# Exploring a minibinder for a GAF domain-containing protein

Target, a GAF domain-containing protein: MKEQLYNQLVSQAQSLVSGEHDLIANMANISALLFNQLEDVNWAGFYLYKEEQLVLGPFQGQPACIRIPMGKGVCGTSAETRTVQRIADVHQFKGHIACDAASNSEIVIPLVLNNELVGVLDIDSPIHDRFSEEDEVGLVKIANILMESQQ

Starting minibinder: GPPTREEKRVAFTVRAYAAIIANLRRLLRSGLSRRSYDETARDLRAFQRERPETRAELRRVRRRRRAQ

Here is the predicted structure of the unmutated complex.
Amino acid sequence: MKEQLYNQLVSQAQSLVSGEHDLIANMANISALLFNQLEDVNWAGFYLYKEEQLVLGPFQGQPACIRIPMGKGVCGTSAETRTVQRIADVHQFKGHIACDAASNSEIVIPLVLNNELVGVLDIDSPIHDRFSEEDEVGLVKIANILMESQQ
Amino acid sequence: GPPTREEKRVAFTVRAYAAIIANLRRLLRSGLSRRSYDETARDLRAFQRERPETRAELRRVRRRRRAQ
């Protein structure tokens, strides 16, 4: 069920980005794909690492914070530690930045290319504990597809 | 009535297949290695088969909604 969904999403993402090297274009298409295909998602998109912080990139959903300091919130923590942050309840996350009041759970995946931070993939849900280990595995594969398009 | 979530998702998939097919066709014209060409052509054929099936599904979903 989730495995079949992510197999399809990975195939679609790979085929959308194949041979295209523009980071912004690929982020835009992947944001649309994830937002429209995943159930119970109210935001899907990217932040770019630049000027020593995270800056809003392509996304689908409601307006969001434009700049997030490294180490702040779920996104900033994922960027600084370079680890996936899969949060069952964002309101219990210390240092949470409430960019979208409707968000209750979140997964953030760091984007690293050649040992350099590029940004993060960020997906929010209005329900608690939306993202499982299976979601994490599938979304990491999609993040890797995006990073491979930059090589 | 308004489109259901299922209908919106299927309609999105139809449009996504158009974009995927266009990109794979562009890639086939770009001078790929033989191995990459064969892999890309296989993927293109798979999406080309899925698109009309998904269009048919969209028509079925829309007929169900209109019948409500």

Every structure and outcome here comes from computational prediction, with nothing measured in a laboratory.

## 1. Phe12 to Asn

What happens when Phe12, in the binder's first helix, becomes a small, polar Asn?

Prediction: The substitution is damaging. Phe12 rests against target Ala32, Leu33, Asn36 and Gln37, whereas the mutant cannot be placed reliably. Losing the ring's broad surface is a plausible cause. The starting design remains the baseline, the best design so far, on which the next mutant is built.

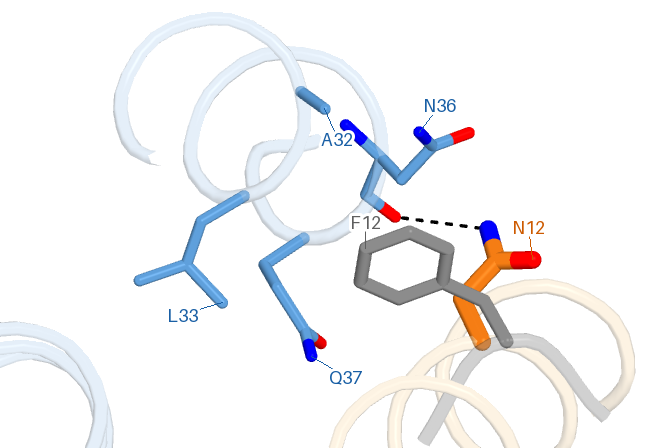
Phe12 to Asn beside target Ala32, Leu33, Asn36 and Gln37, with the old side chain gray, the new one orange and target residues blue. Dashes in these pictures mark polar contacts in a single prediction; some don't hold up in repeat predictions, and the text doesn't count them.

## 2. Ala16 to Leu

How does the binder fare with a larger Leu replacing Ala16 in its first helix?

Prediction: This change is advantageous. Ala16 has no consistent contact, but Leu reaches target Gln12, Leu16 and Leu33, probably filling space over a partly hydrophobic patch. Binder Leu16 joins the baseline.

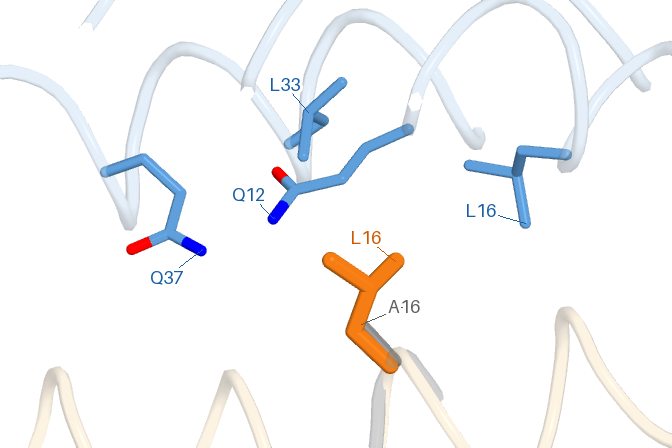
Binder Ala16 to Leu, with target Gln12, Leu16, Leu33 and Gln37.

## 3. Asn23 to Lys

What follows from exchanging Asn23, further along the same helix, for Lys?

Prediction: Lys is advantageous and is carried forward. Like Asn, it hydrogen bonds to the backbone of target Ser15, Leu16 and Ser18. Its flexible, positively charged side chain may better suit the carbonyl oxygens at this target helix's end. The gain comes although binder Leu16 loses target Leu33 and binder Ile20 loses target Leu16.

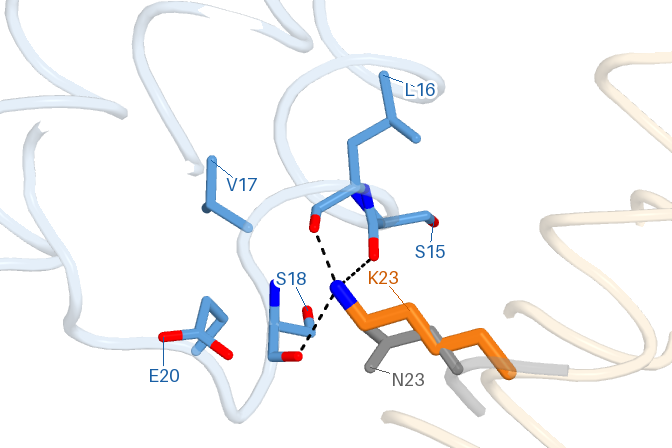
Asn23 to Lys, with target Ser15, Leu16, Val17, Ser18 and Glu20.

## 4. Leu27 to Glu

What does an acidic Glu do in place of the first helix's Leu27?

Prediction: It is damaging, so Leu27 stays. Packing against target Ser18 gives way to a hydrogen bond with it. Binder Arg34 gains contact with target His21, but binder Lys23 loses its bond to the target Leu16 backbone. The new hydrogen bond may not repay the cost of drawing a carboxylate out of water.

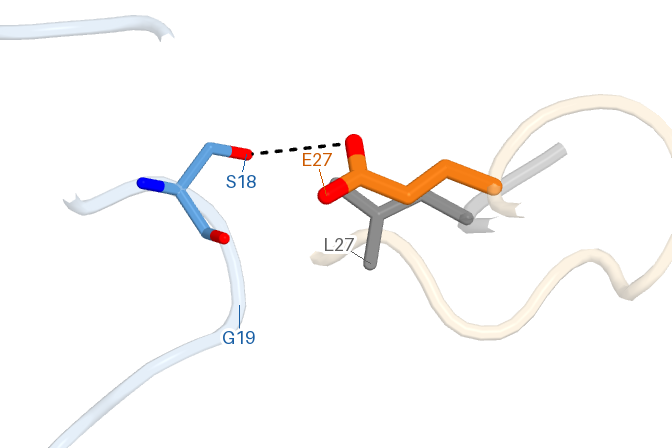
Leu27 to Glu, with target Ser18 and Gly19.

## 5. Phe47 to Asp

How does the binder respond when Phe47, in its second helix, becomes Asp?

Prediction: The effect is severely damaging. Phe47 covers target Ser11, Gln12 and Ser15, and the mutant has no dependable docked position. A short, charged side chain presumably cannot replace that packing on its own. The baseline keeps Phe47.

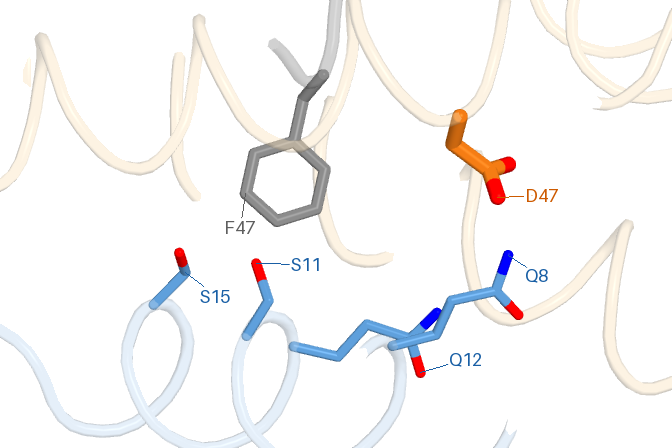
Phe47 to Asp, with the mutant overlaid on the earlier design's pose beside target Gln8, Ser11, Gln12 and Ser15.

## 6. Ala19 to Phe and Ala46 to Glu

What comes of pairing Ala19 to Phe in the first helix with Ala46 to Glu in the second?

Prediction: Together they are advantageous, and both enter the baseline. Neither alanine touches the target consistently, nor does Glu46, but Phe19 settles against target Leu16. Binder Arg5 also gains contact with target Glu39. Added hydrophobic packing is a possible explanation, though neither substitution is tested alone.

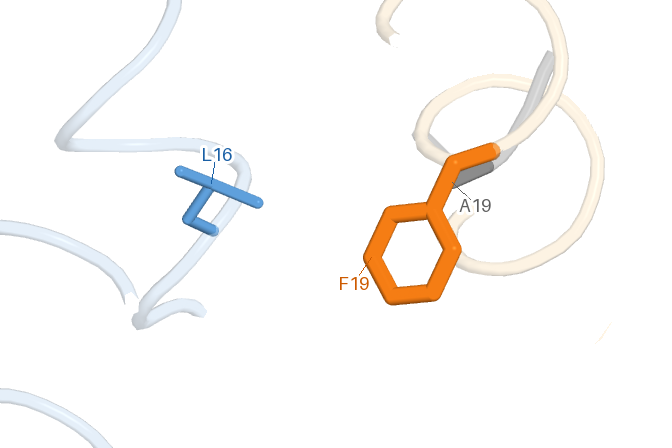
Ala19 to Phe, with target Leu16.

## 7. Phe12 to Glu

What if binder Phe12 becomes a negatively charged Glu?

Prediction: This substitution is highly damaging and is dropped. The ring contacts target Leu33, Asn36 and Gln37, while Glu keeps only Asn36. Binder Phe47 picks up target Ser11, but lost packing and a charge near a hydrophobic residue probably outweigh that.

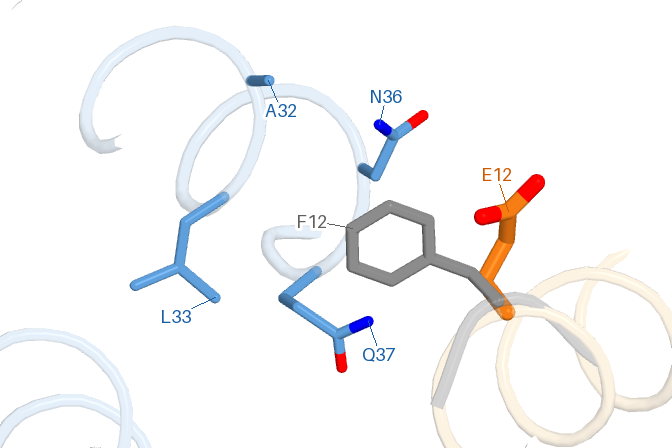
Phe12 to Glu, with target Ala32, Leu33, Asn36 and Gln37.

## 8. Phe47 to Asp

How does Phe47 to Asp behave now that the baseline carries Phe19 and Glu46?

Prediction: It is again severely damaging. Phe47 lies against target Gln12 and Ser15, whereas Asp finds no lasting partner. Binder Ile20 regains target Leu16. Around target Glu39, binder Arg5 loses its packing, Arg9 forms a salt bridge and Glu6 brings a like charge close, suggesting a shifted binder. The baseline stands.

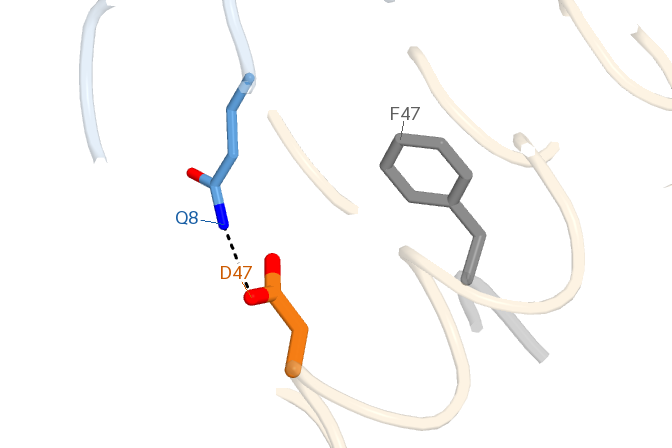
Phe47 to Asp, with the old binder overlaid on the new pose near target Gln8.

## 9. Leu24 to Ala

What is the effect of shortening Leu24, in the binder's first helix, to Ala?

Prediction: Shortening it is damaging, so Leu24 remains. Leu only grazes target Ser15, and Ala makes no stable contact. Among other shifts, binder Tyr17 and Phe47 both stop packing against target Gln12, so Leu24 may help position other interface side chains.

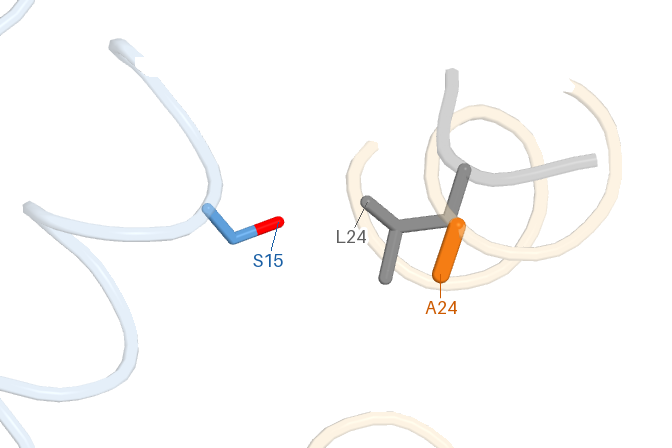
Leu24 to Ala, with target Ser15.

## 10. Lys23 to Tyr

How does an aromatic Tyr compare with Lys at binder position 23?

Prediction: Tyr is damaging, and Lys is retained. Hydrogen bonds to the backbone of target Ser15, Leu16 and Ser18 are exchanged for bonding to the Gly19 backbone. Binder Leu24, Leu27 and Arg34 gain contacts, but binder Leu16 loses target Leu16. The rigid ring seems less suited to this helix end.

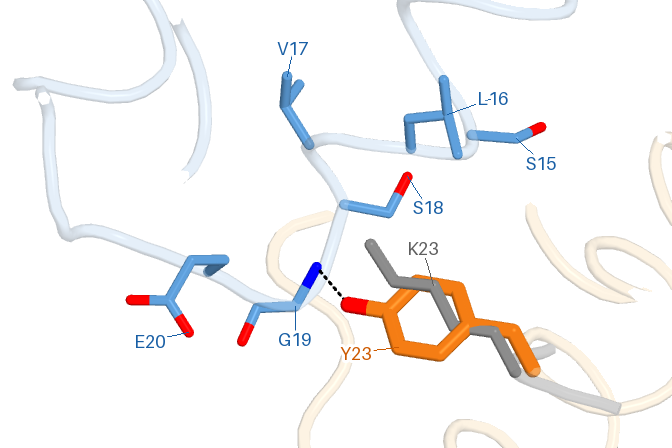
Lys23 to Tyr, with target Ser15, Leu16, Val17, Ser18, Gly19 and Glu20.

## 11. Leu27 to Glu and Phe47 to Asp

What happens when the binder takes Leu27 to Glu and Phe47 to Asp together?

Prediction: The pair is damaging and is not kept. Glu27 preserves packing against target Ser18 and adds a hydrogen bond to it. Asp47 trades the ring's packing for hydrogen bonds to target Ser11 and Ser15, while binder Glu50 bonds to target Gln8. These polar contacts may explain why the loss is smaller than with Asp47 alone.

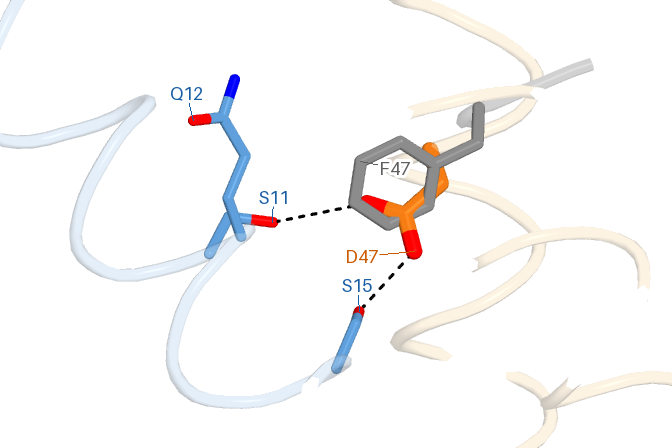
Phe47 to Asp, with target Ser11, Gln12 and Ser15.

## 12. Phe12 to Ser

What results from replacing binder Phe12 with Ser and its small hydroxyl group?

Prediction: The result is damaging, leaving the baseline unchanged. Ser hydrogen bonds to target Gln37 but gives up the ring's packing against Leu33, Asn36 and Gln37. Neither that bond nor a new salt bridge from binder Arg9 to target Glu39 appears to make up for it.

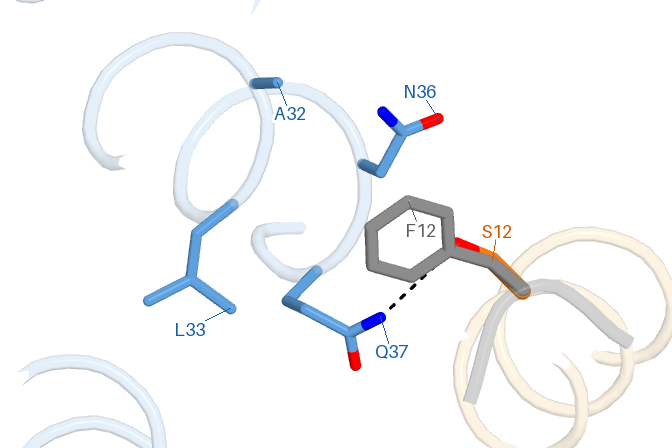
Phe12 to Ser, with target Ala32, Leu33, Asn36 and Gln37.

## 13. Leu16 to Glu

How does the design respond to Glu in place of the binder's Leu16?

Prediction: Glu is strongly damaging, so Leu stays. Contact with target Gln12 persists, but that with target Leu16 disappears, and binder Tyr17 moves its hydrogen bond from target Gln12 to Gln8. Alongside the earlier gain over Ala, this suggests the position needs hydrophobic bulk.

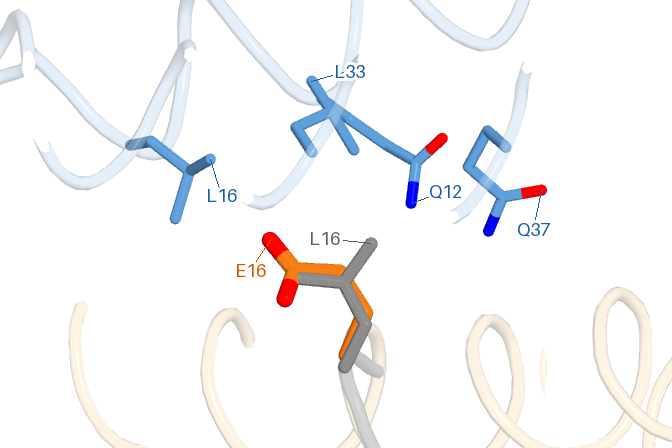
Binder Leu16 to Glu, with target Gln12, Leu16, Leu33 and Gln37.

## 14. Asp43 to Leu and Phe47 to Asp

What if Asp43 to Leu accompanies Phe47 to Asp in the binder's second helix?

Prediction: The combination is tolerated, about level with the baseline, which it does not replace. Asp43 has no regular contact, whereas Leu43 meets target Gln14. Asp47 loses the ring's packing but hydrogen bonds to target Ser15, and binder Glu46 bonds to target Ser11. Since Asp47 alone is severely damaging on this baseline, Leu43 appears to compensate, perhaps by supplying packing and removing a neighboring negative charge.

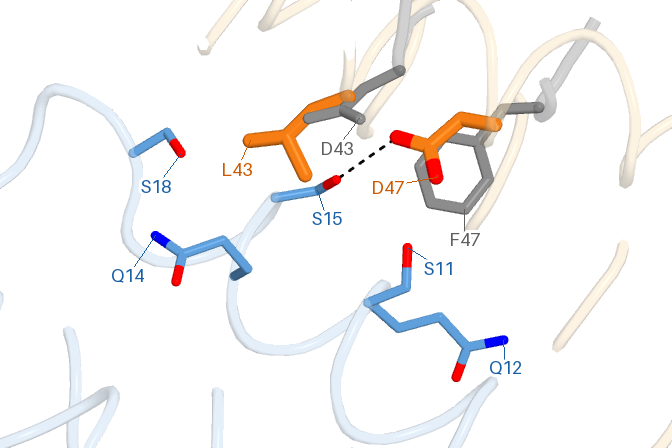
Phe47 to Asp and Asp43 to Leu, with target Ser11, Gln12, Gln14, Ser15 and Ser18.

## 15. Phe12 to Leu

How does Leu, hydrophobic but not aromatic, perform in place of binder Phe12?

Prediction: This substitution is damaging, and Phe is kept. Of the ring's target partners, Leu33, Asn36 and Gln37, only Asn36 remains. Hydrophobicity alone seems insufficient here without the ring's reach and flat shape.

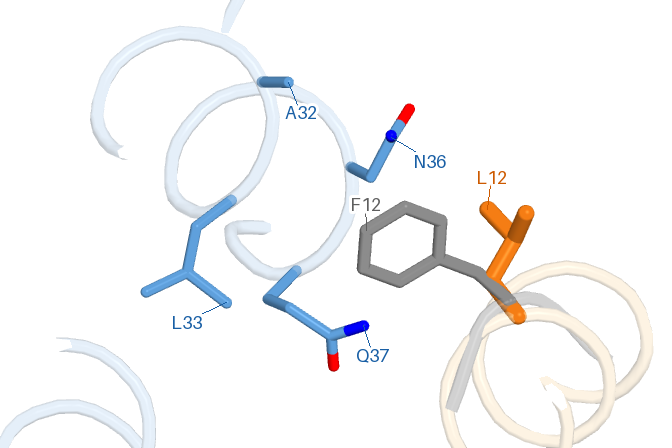
Phe12 to Leu, with target Ala32, Leu33, Asn36 and Gln37.

## 16. Tyr17 to Leu

What follows when Tyr17, in the binder's first helix, becomes Leu?

Prediction: The exchange is damaging and is set aside. Tyr both leans on target Gln12 and hydrogen bonds to it, while Leu holds no consistent contact. Its shorter reach and lack of a hydroxyl probably account for the difference.

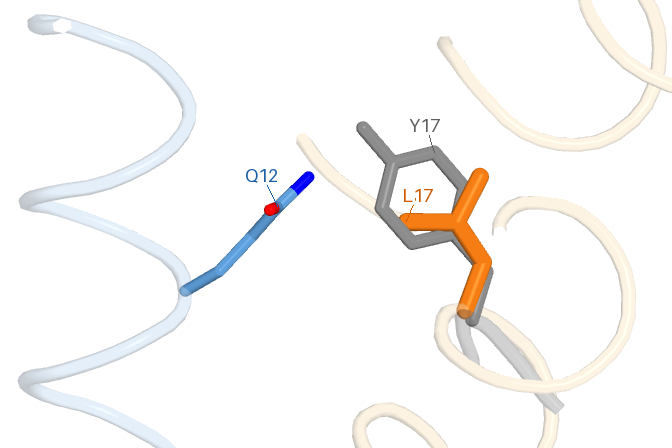
Tyr17 to Leu, with target Gln12.

## 17. Glu6 to Arg and Phe47 to Asp

What does a charge reversal in the first helix, Glu6 to Arg, do alongside Phe47 to Asp?

Prediction: The two are severely damaging, and neither is adopted. Binder position 6 has no stable contact before or after, and position 47 loses target Gln12 and Ser15. Binder Arg9 leaves target Gln37 for a salt bridge with Glu39. The outcome resembles that of Asp47 alone.

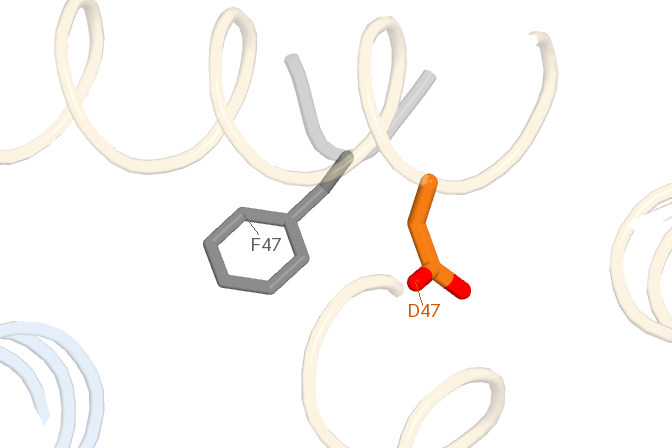
Phe47 to Asp, with the old binder overlaid on the new pose and no target residue near enough to draw.

## 18. Phe47 to Asp and Arg63 to Ala

How does Phe47 to Asp fare with Arg63 to Ala, further along the binder's second helix?

Prediction: This pairing is highly damaging, so the baseline holds. Arg63 has no persistent target contact to begin with, while Phe47 covers target Gln12 and Ser15. The mutant's placement is too uncertain for contacts to explain the result.

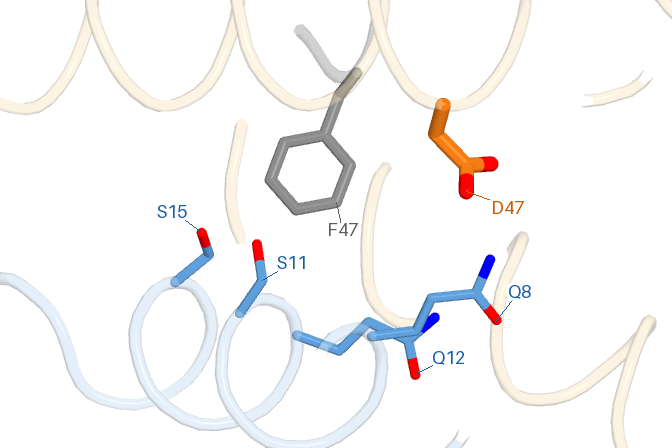
Phe47 to Asp, with the mutant overlaid on the earlier design's pose beside target Gln8, Ser11, Gln12 and Ser15.

## 19. Arg9 to Val and Phe12 to Tyr

What comes of combining Arg9 to Val with Phe12 to Tyr in the binder's first helix?

Prediction: Together they are damaging and are not retained. Arg9 rests against target Gln37, whereas Val only brushes Asn36 and Gln37. Tyr12 keeps target Asn36 and Gln37 but loses Leu33, and binder Leu16 loses target Leu16. Reduced hydrophobic packing may be responsible, but the substitutions' effects cannot be separated.

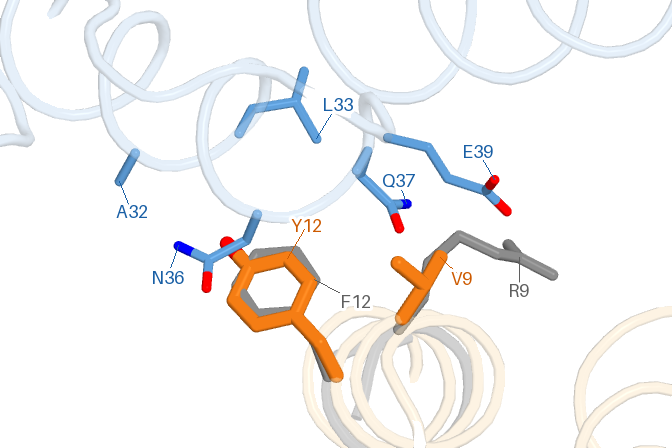
Phe12 to Tyr and Arg9 to Val, with target Ala32, Leu33, Asn36, Gln37 and Glu39.

## The best design and what the target favors

The best design overall is mutant 6: GPPTREEKRVAFTVRLYAFIIAKLRRLLRSGLSRRSYDETARDLREFQRERPETRAELRRVRRRRRAQ

It carries Ala16 to Leu, Ala19 to Phe, Asn23 to Lys and Ala46 to Glu. Its interface is modeled with confidence and is predicted to be far better than the starting one.

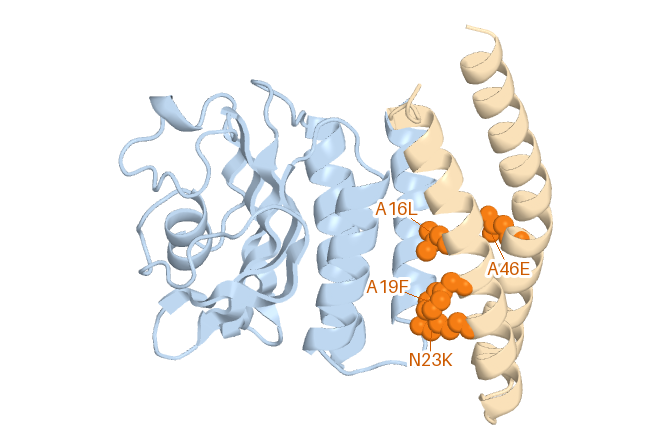
The whole final complex, with the target pale blue, the binder pale orange and side chains that differ from the start as orange spheres.

The predictions favor a first helix with large hydrophobic side chains facing the target: Phe12 against target Leu33, Asn36 and Gln37, and Leu16 against target Gln12 and Leu16. Binder Phe19 extends this surface, though its benefit is seen only together with Glu46. Leu24 and Leu27 are also preferred to the alternatives tried.

The favored polar contacts come from binder Tyr17, bonding to target Gln12, and binder Lys23, bonding to the backbone of target Ser15, Leu16 and Ser18. On the second helix, the predictions favor hydrophobic packing, either from Phe47 over target Gln12 and Ser15 or, when position 47 is Asp, from Leu43 against target Gln14.

They disfavor smaller side chains at binder position 12, Tyr at 23, Glu at 27 and, most strongly, Glu at 12 or 16 and uncompensated Asp at 47. Although many of these target residues are polar, trading packing for a hydrogen bond to them brings no predicted gain.